# Nanobody replacements at the surface of a sulfur carrier protein

The target was the molybdopterin synthase sulfur carrier subunit from unclassified Nitrososphaerota.

Target sequence: MTLKVRTFAILREIVGKGQMTLELPRQNEGTTVADLRRRILELYPEIPARKIPFGIAVNAKIVDDKSIINDFDEIALLPPISGG

Starting nanobody (VHH), numbered sequentially along the chain: QVQLQESGGGLVQAGESLRLSCAASGGTEDINVMGWFRQAPGKEREFVASIRLSDGSTYAMDFVKGRFTISRDNSKNTLYLQMNSLKPEDTAVYYCAARVIIDYEDYVQFIVYWGQGTQVTVSS

Predicted complex (target, then binder):
């Protein structure tokens, strides 16, 4: 499964660009947001090391980790925006 | 550049079957995934099923799993959706979709091509 993932703010700085392409294995039960999160953390160890929180939006809606991702979904990583 | 034409929709009674077809033409060698979406009146377009062209692997959403089967005829560049045990809630316009990945030097572009849609109406 090939996905385009948009990045913003601190995540864009860590990834080095405003988007990335990710490959995830296709699973019979479906590929989940949790699978996507795990892959991102593997590729960018600075994220868990600095404890940078982020949400995952699928088609402009923040979803939980149990949500299924399809091949046509648009993915964005949303870090906290507030100064706090 | 890719053109998609759906067919096979119609009016059926609950419990019956339909087979949708989607003929692809144009730059079809560049397509990496094909799929079906549907849009019921007053609702957003929703994903139904997809097939990866490189290995033929498929996925279908739980609300149609076991009832709908996506498949492809490589020799005819034709995508199918076999819809069994149809329910009134399956009533929608069904759209064929094809995704192309274009790899530029500085970034990657994902382009999705859509068909015109075919109406499926399931009466009780």

All structures and effects of replacements were inferred from computer predictions of the interface, not measured.

## Design 1: V112N

The replacement V112N, in the binder's CDR3 loop, left predicted affinity about the same. Val112 had packed against target Phe72, whereas the polar asparagine only grazed that ring. Binder Arg99 also traded a hydrogen bond to the backbone of target Thr2 for one to the backbone of Phe72. Close packing at position 112 appeared dispensable, and the starting nanobody remained the parent sequence.

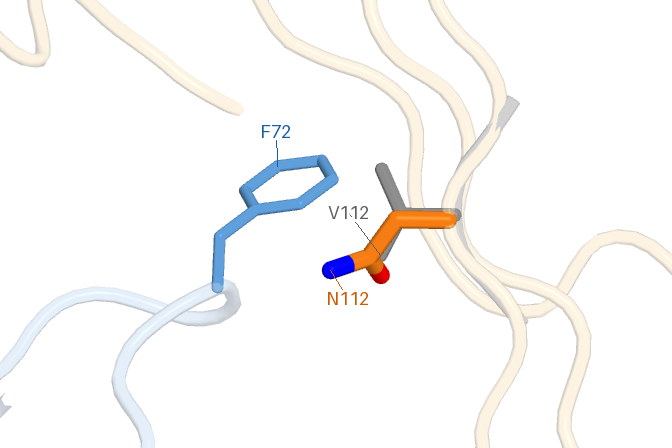
V112N beside target Phe72, with the old side chain in gray, the new one in orange and the target in blue. Only one of the repeated predictions is pictured each time, with dashes for its possible hydrogen bonds; the text follows the consensus of the predictions, so the two can differ.

## Design 2: V112Y

At the same position, V112Y was computed to be unfavorable. Tyrosine still lay against target Phe72, and binder Phe110 gained contact with target Thr21, so the contacts did not explain the decline. The larger ring may have been harder to accommodate. Val112 was kept.

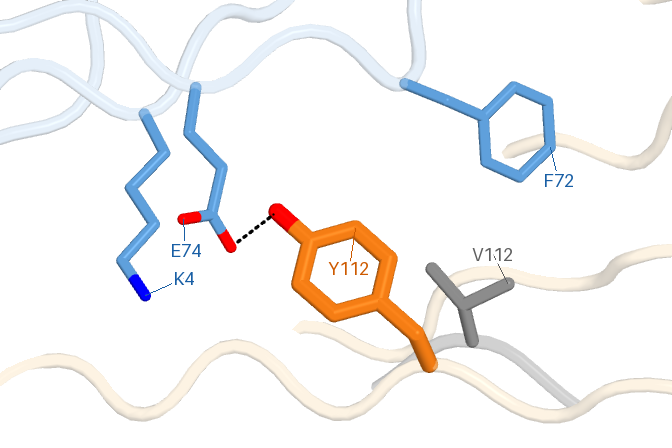
V112Y with target Lys4, Phe72 and Glu74.

## Design 3: D103E

Predicted affinity was higher with D103E, which lengthened an acidic CDR3 side chain by one methylene group. Neither residue made a lasting contact with the target. Elsewhere, binder Tyr59 left target Ile68, packed against Met1 and formed hydrogen bonds to the backbones of Thr31 and Ile69. The benefit was therefore probably indirect, by an unclear route. This design became the parent sequence.

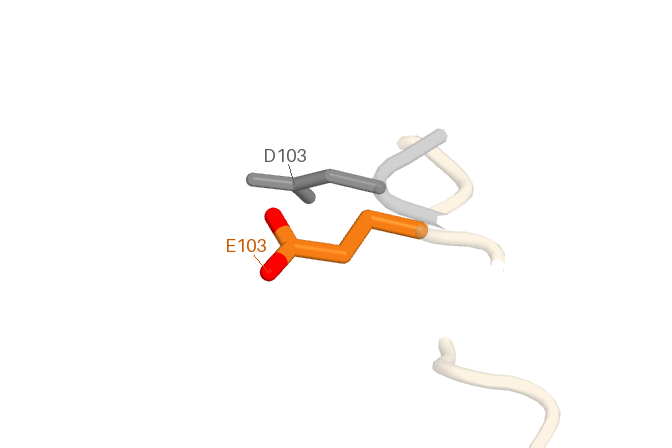
D103E, with no target residue near enough to be drawn.

## Design 4: R52Y+Y59S

The CDR2 pair R52Y+Y59S lowered predicted affinity. Arg52 had placed its positive charge near target Arg26. Tyr52 instead packed against target Met1, Arg26 and Asp71, with hydrogen bonds to Asp71 and the Thr2 backbone. Ser59, however, only brushed Arg26, giving up the tyrosine's packing against target Met1, Arg26, Gly30 and Asn70 and its backbone hydrogen bonds. That loss may have outweighed the gains at position 52, although the two effects were not separated. Neither replacement was retained.

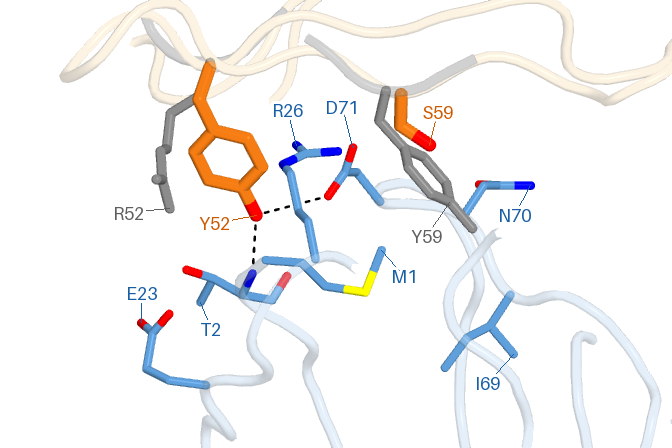
R52Y+Y59S among target residues including Met1, Thr2, Arg26, Asn70 and Asp71.

## Design 5: S50R+V112A

Combining S50R in CDR2 with V112A in CDR3 was computed to be strongly unfavorable. Ser50 had formed hydrogen bonds to target Arg26 and Asp71, and Val112 had rested against target Phe72. The altered binder could not be placed reliably, so its contacts were unknown. A long cationic side chain might have crowded the site or repelled Arg26, while alanine offered less packing surface. The pair was discarded.

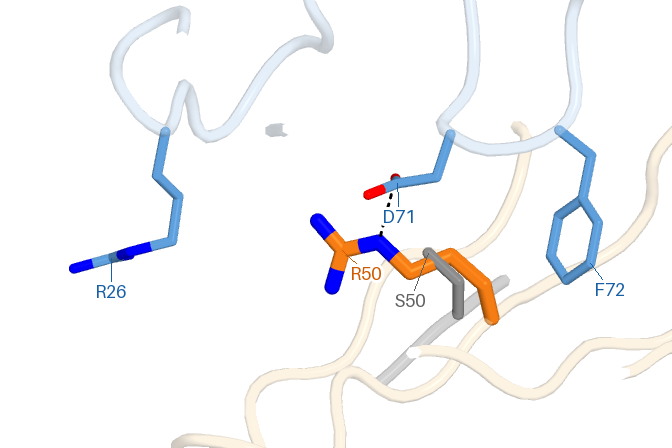
S50R with target Arg26, Asp71 and Phe72.

## Design 6: Y59H

With Y59H in CDR2, predicted affinity was lower. Of the tyrosine's contacts, histidine preserved only packing against target Asn70. Binder Ser50, Met61 and Lys65 also lost interactions with target Arg26, Ile68 and Asn28, respectively. The smaller, more polar ring apparently could not span these target loops, and Tyr59 stayed.

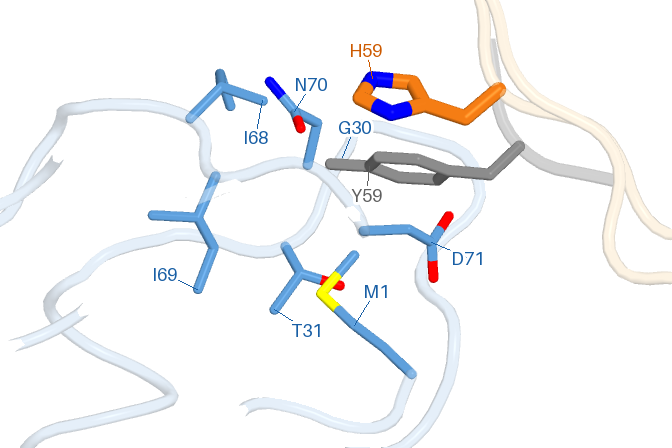
Y59H near target Met1, Gly30, Thr31 and Ile68 through Asp71.

## Design 7: Y59T

The replacement Y59T was computed to be unfavorable. Threonine made only glancing contact with target Met1, Ile69 and Asp71, and the ring's packing and hydrogen bonds disappeared. A hydroxyl group on a short side chain thus seemed a poor substitute for a broad aromatic surface. The parent sequence was unchanged.

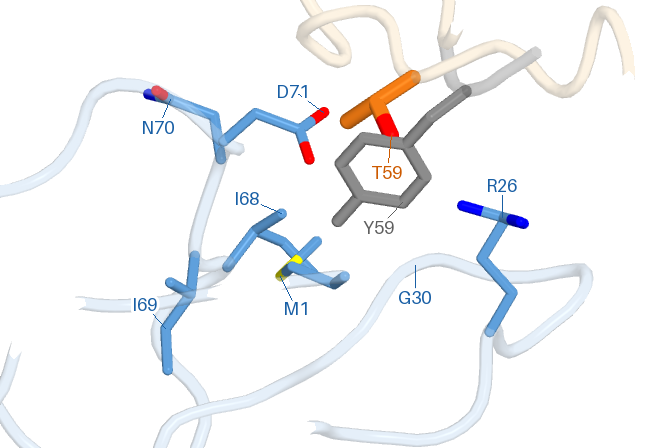
Y59T near target Met1, Arg26, Gly30 and Ile68 through Asp71.

## Design 8: R52G

Removing a CDR2 side chain with R52G raised predicted affinity. Glycine hardly touched target Arg26, but the neighboring positive charge was gone. Arg26 gained a salt bridge with binder Asp55 and a hydrogen bond with the backbone of binder Ser57, while losing its bond to binder Ser50. Binder Tyr59 shifted from target Met1 to Asn28, and a salt bridge between binder Glu44 and target Lys61 was lost.

Relief of repulsion, perhaps together with extra room, probably let Arg26 find better partners. R52G joined D103E in the parent sequence.

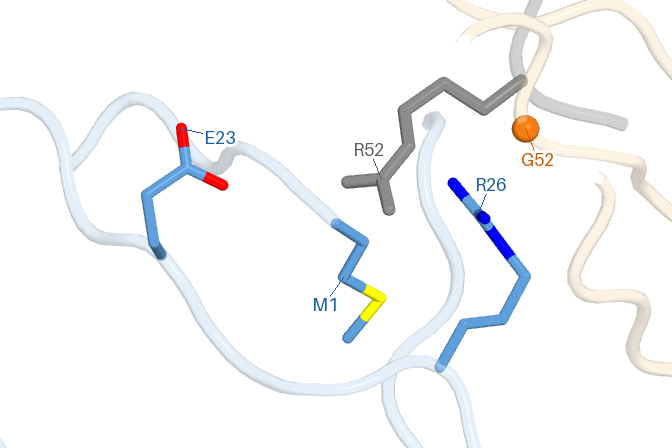
R52G with target Met1, Glu23 and Arg26.

## Design 9: F110L

In CDR3, F110L made little difference to predicted affinity. Phe110 had lain across target strand residues Thr2, Leu3, Lys4 and Thr21, whereas leucine reached only Lys4. New packing by binder Ile101 against target Lys4 and Thr21, and by binder Ser50 against target Asp71, may have compensated. Phe110 was retained.

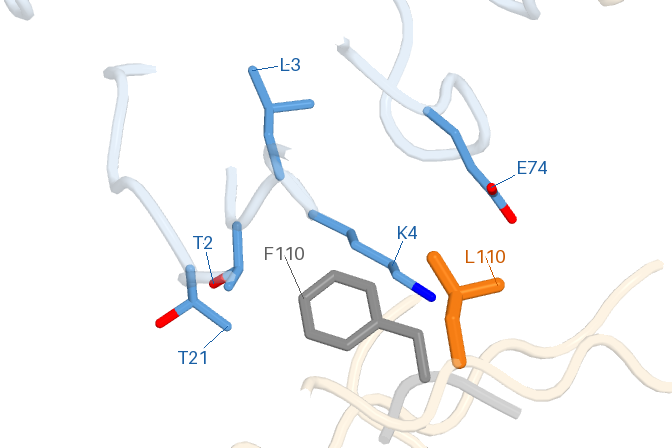
F110L with target Thr2, Leu3, Lys4, Thr21 and Glu74.

## Design 10: E105R+F110L

The CDR3 combination E105R+F110L was computed to be neutral. Glu105 had no stable target partner, and arginine merely skimmed target Lys17. Leu110 packed against target Lys4 and Glu74, with the same gains by binder Ile101 and Ser50 as in design 9. The charge reversal seemed too peripheral to matter, and neither replacement was adopted.

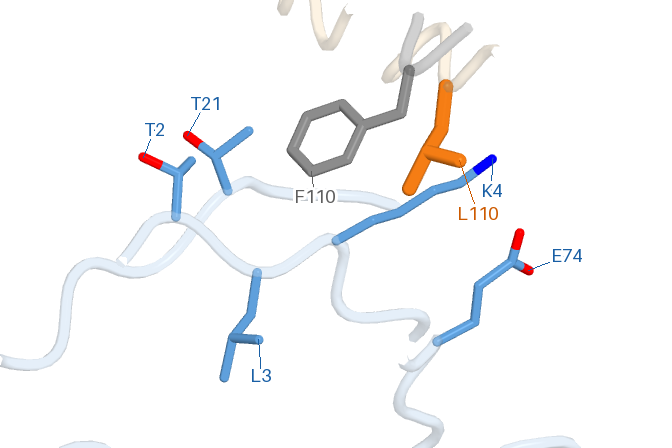
The F110L replacement of this pair, with target Thr2, Leu3, Lys4, Thr21 and Glu74.

## Design 11: V112I

Predicted affinity held steady with V112I. Like valine, isoleucine presented a branched hydrocarbon to target Phe72, and its extra carbon brought no new contact. The parent sequence kept valine.

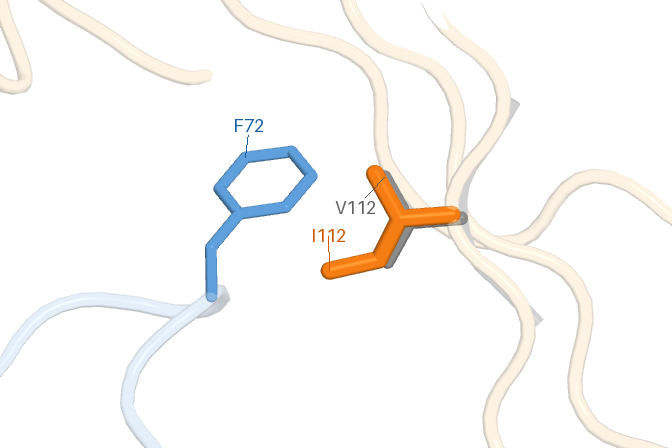
V112I beside target Phe72.

## Design 12: R99E+V112Y

Lower predicted affinity followed R99E+V112Y in CDR3. Arg99 had hydrogen-bonded to the backbones of target Thr2 and Asp71 and packed against Phe72. Glutamate, whose carboxylate cannot donate hydrogen bonds to backbone carbonyls, scarcely touched these residues, while Tyr112 maintained contact with Phe72. Because V112Y alone had been unfavorable in design 2, the decline could not be assigned specifically to R99E. Both were dropped.

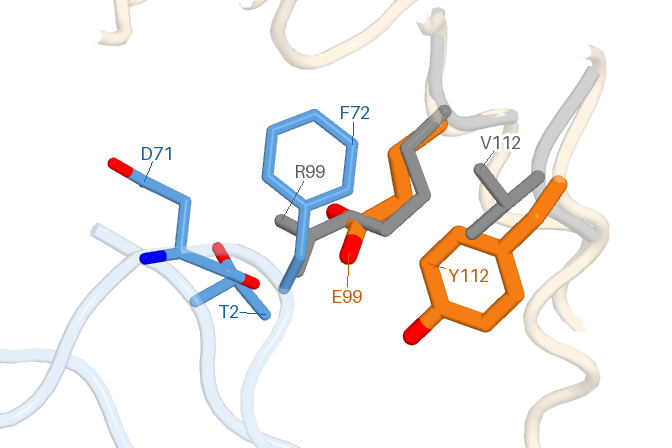
R99E+V112Y with target Thr2, Asp71 and Phe72.

## Design 13: Y107T

The CDR3 replacement Y107T had no clear effect on predicted affinity. Tyrosine and threonine each made only marginal contact with target Gln19, suggesting that this ring contributed little to the interface. The replacement was not carried forward.

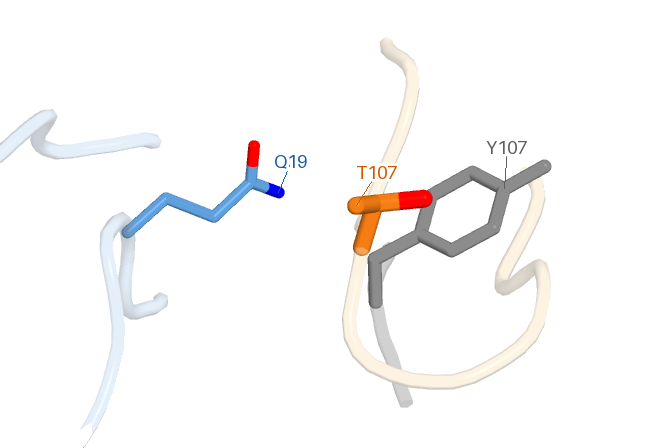
Y107T beside target Gln19.

## Design 14: M34S+Y107E

Together, M34S in CDR1 and Y107E in CDR3 left predicted affinity essentially unchanged. Before and after, position 34 only just reached target Phe72, and position 107 only just reached target Gln19. Such slight contact probably explained the tolerance for altered size and charge. The parent sequence stood.

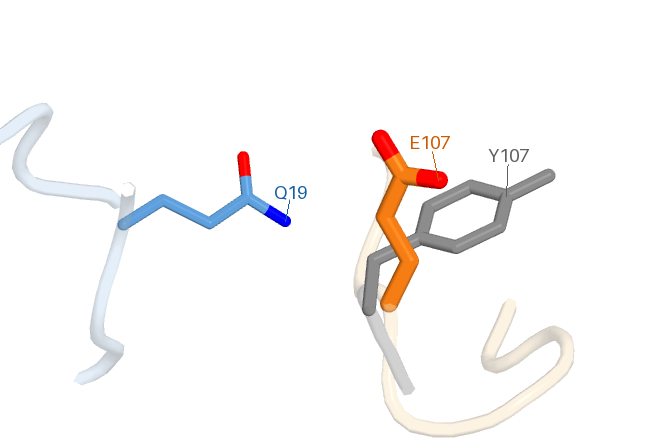
Y107E beside target Gln19.

## Design 15: F110P

Introducing proline into CDR3 with F110P was computed to be neutral. Packing at position 110 narrowed to target Lys4. Meanwhile, binder Glu103 gained packing and a hydrogen bond with target Thr21, and the backbone of binder Val108 bonded to Lys4. As with leucine, the loop appeared to compensate for the missing ring. Proline was not adopted.

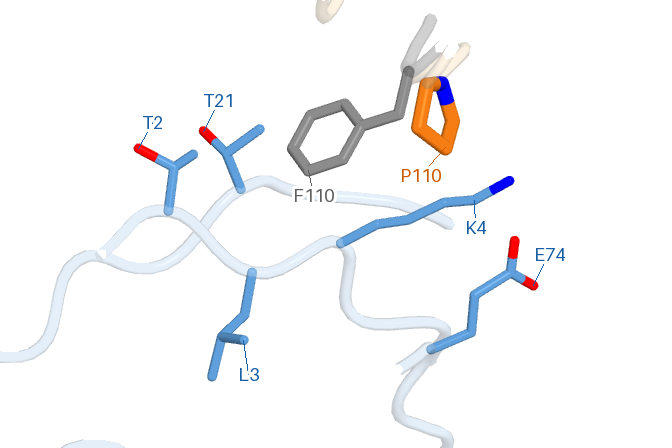
F110P with target Thr2, Leu3, Lys4, Thr21 and Glu74.

## Design 16: Y59F+R99K

The pair Y59F+R99K, in CDR2 and CDR3, was computed to be favorable. Phe59 preserved the tyrosine's packing against target Arg26, Asn28, Gly30 and Ile68, suggesting that the hydroxyl was unnecessary here. Lys99, a cationic donor like arginine, kept the bonds to the target Thr2 and Asp71 backbones and the contact with Phe72.

Binder Ser50 gained packing against target Asp71, while the backbone of binder Ser57 lost its bond to target Arg26. These small shifts did not clearly explain the gain, and neither replacement could be credited alone. Both entered the parent sequence.

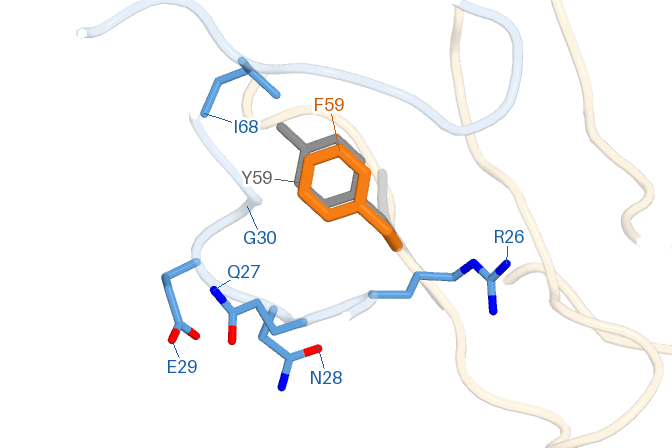
Y59F with target Arg26 through Gly30 and Ile68.

## Design 17: S50Y+F59L

Predicted affinity was far lower with S50Y+F59L in CDR2. Tyr50 exchanged serine's interactions with target Asp71 for packing against Met1, Arg26 and Asn70 and a hydrogen bond to Arg26. Leu59 retained only target Gly30. Binder Lys65 lost its bond to the target Asn28 backbone, and binder Val108 and Phe110 lost packing against target Thr21. Added bulk at 50, reduced coverage at 59, or both may have unsettled the wider interface. The pair was rejected.

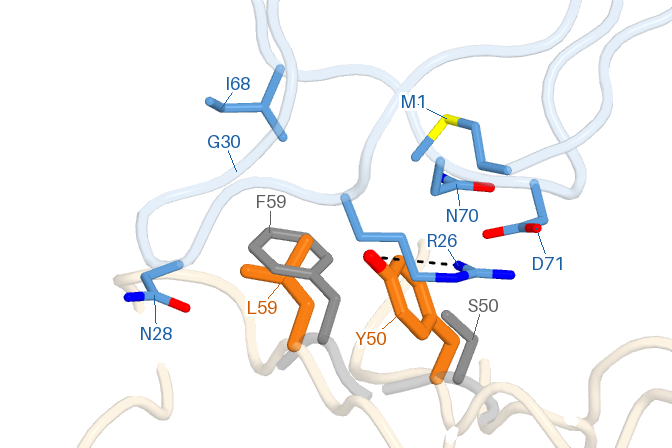
S50Y+F59L among target residues including Met1, Arg26, Gly30, Asn70 and Asp71.

## Design 18: N32D

In CDR1, N32D left predicted affinity about where it was. Asn32 had lightly touched target Thr2. Aspartate brought a like charge near target Asp71, and binder Ser50 lost its packing against that residue. Any repulsion was apparently weak, perhaps screened by solvent. Asn32 was kept.

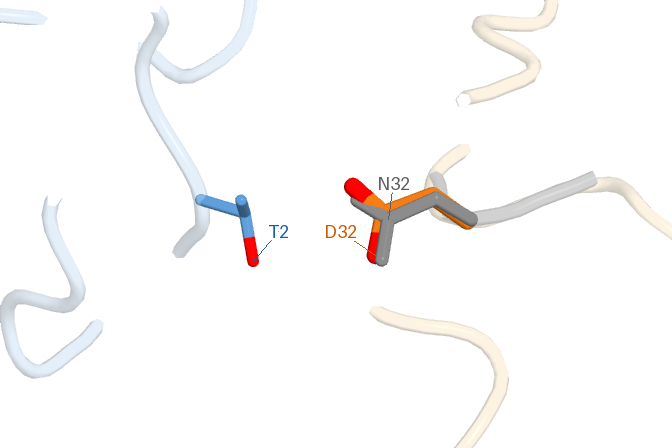
N32D beside target Thr2.

## Design 19: F110P

Applied to the parent sequence now carrying Phe59 and Lys99, F110P produced no appreciable change in predicted affinity. Proline again kept only target Lys4 among the ring's partners. Binder Glu103 packed against target Thr21, while binder Val108 contacted target Met20 and bonded through its backbone to Lys4, plausibly offsetting the loss. Phe110 remained.

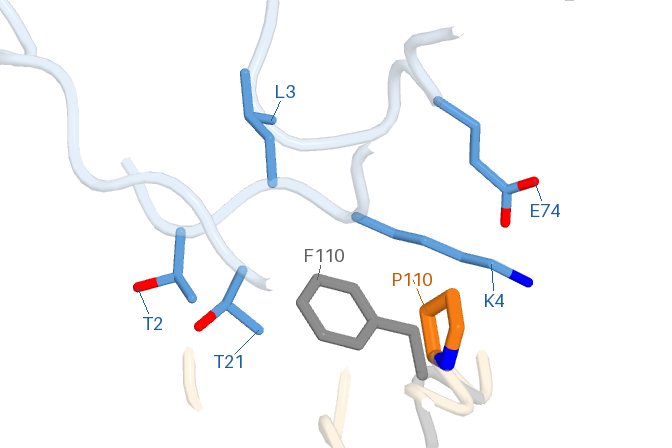
F110P with target Thr2, Leu3, Lys4, Thr21 and Glu74.

## The final sequence and the target's preferences

Design 16 was the best overall. It carried R52G+Y59F+R99K+D103E, its interface was modeled with confidence, and its predicted affinity was far higher than that of the starting nanobody.

Final sequence: QVQLQESGGGLVQAGESLRLSCAASGGTEDINVMGWFRQAPGKEREFVASIGLSDGSTFAMDFVKGRFTISRDNSKNTLYLQMNSLKPEDTAVYYCAAKVIIEYEDYVQFIVYWGQGTQVTVSS

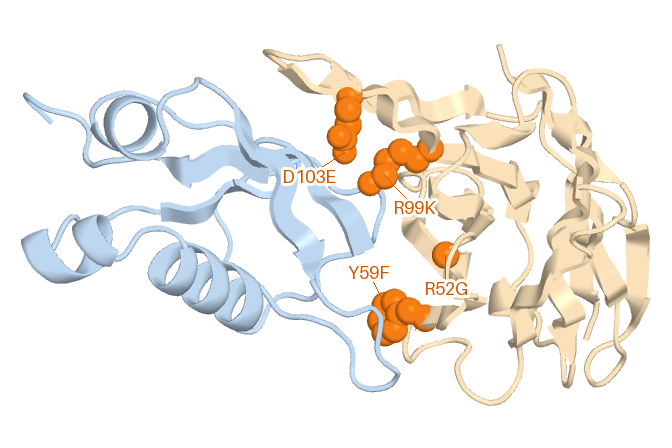
The final complex, with the target in pale blue, the binder in pale orange and side chains that differ from the start as orange spheres.

The predictions favored a binder that surrounded target Phe72 with Val33, Phe37, Phe47, Ala97, Lys99 and Val112, a largely hydrophobic set whose first four members were never varied. At position 99, lysine or arginine supplied a long cationic donor to the target Thr2 and Asp71 backbones. Position 112 tolerated isoleucine and asparagine as well as valine.

Along the target's loops, the predictions favored a six-membered aromatic ring at binder position 59 and small, polar Ser50 beside target Asp71. Glycine at 52 suited target Arg26, which then paired with binder Asp55 and Ser57, while framework Lys65 bonded to the target Asn28 backbone. The target's strands, met by binder Ile101, Val108 and Phe110, were more permissive, accepting leucine or proline at 110. Glutamate was preferred to aspartate at binder position 103, without an evident direct contact.

The predictions argued against arginine at binder position 52, smaller side chains at 59 and tyrosine at 112. Bulky residues at 50 and an acidic residue at 99 also looked best avoided, although each was tested only alongside another replacement.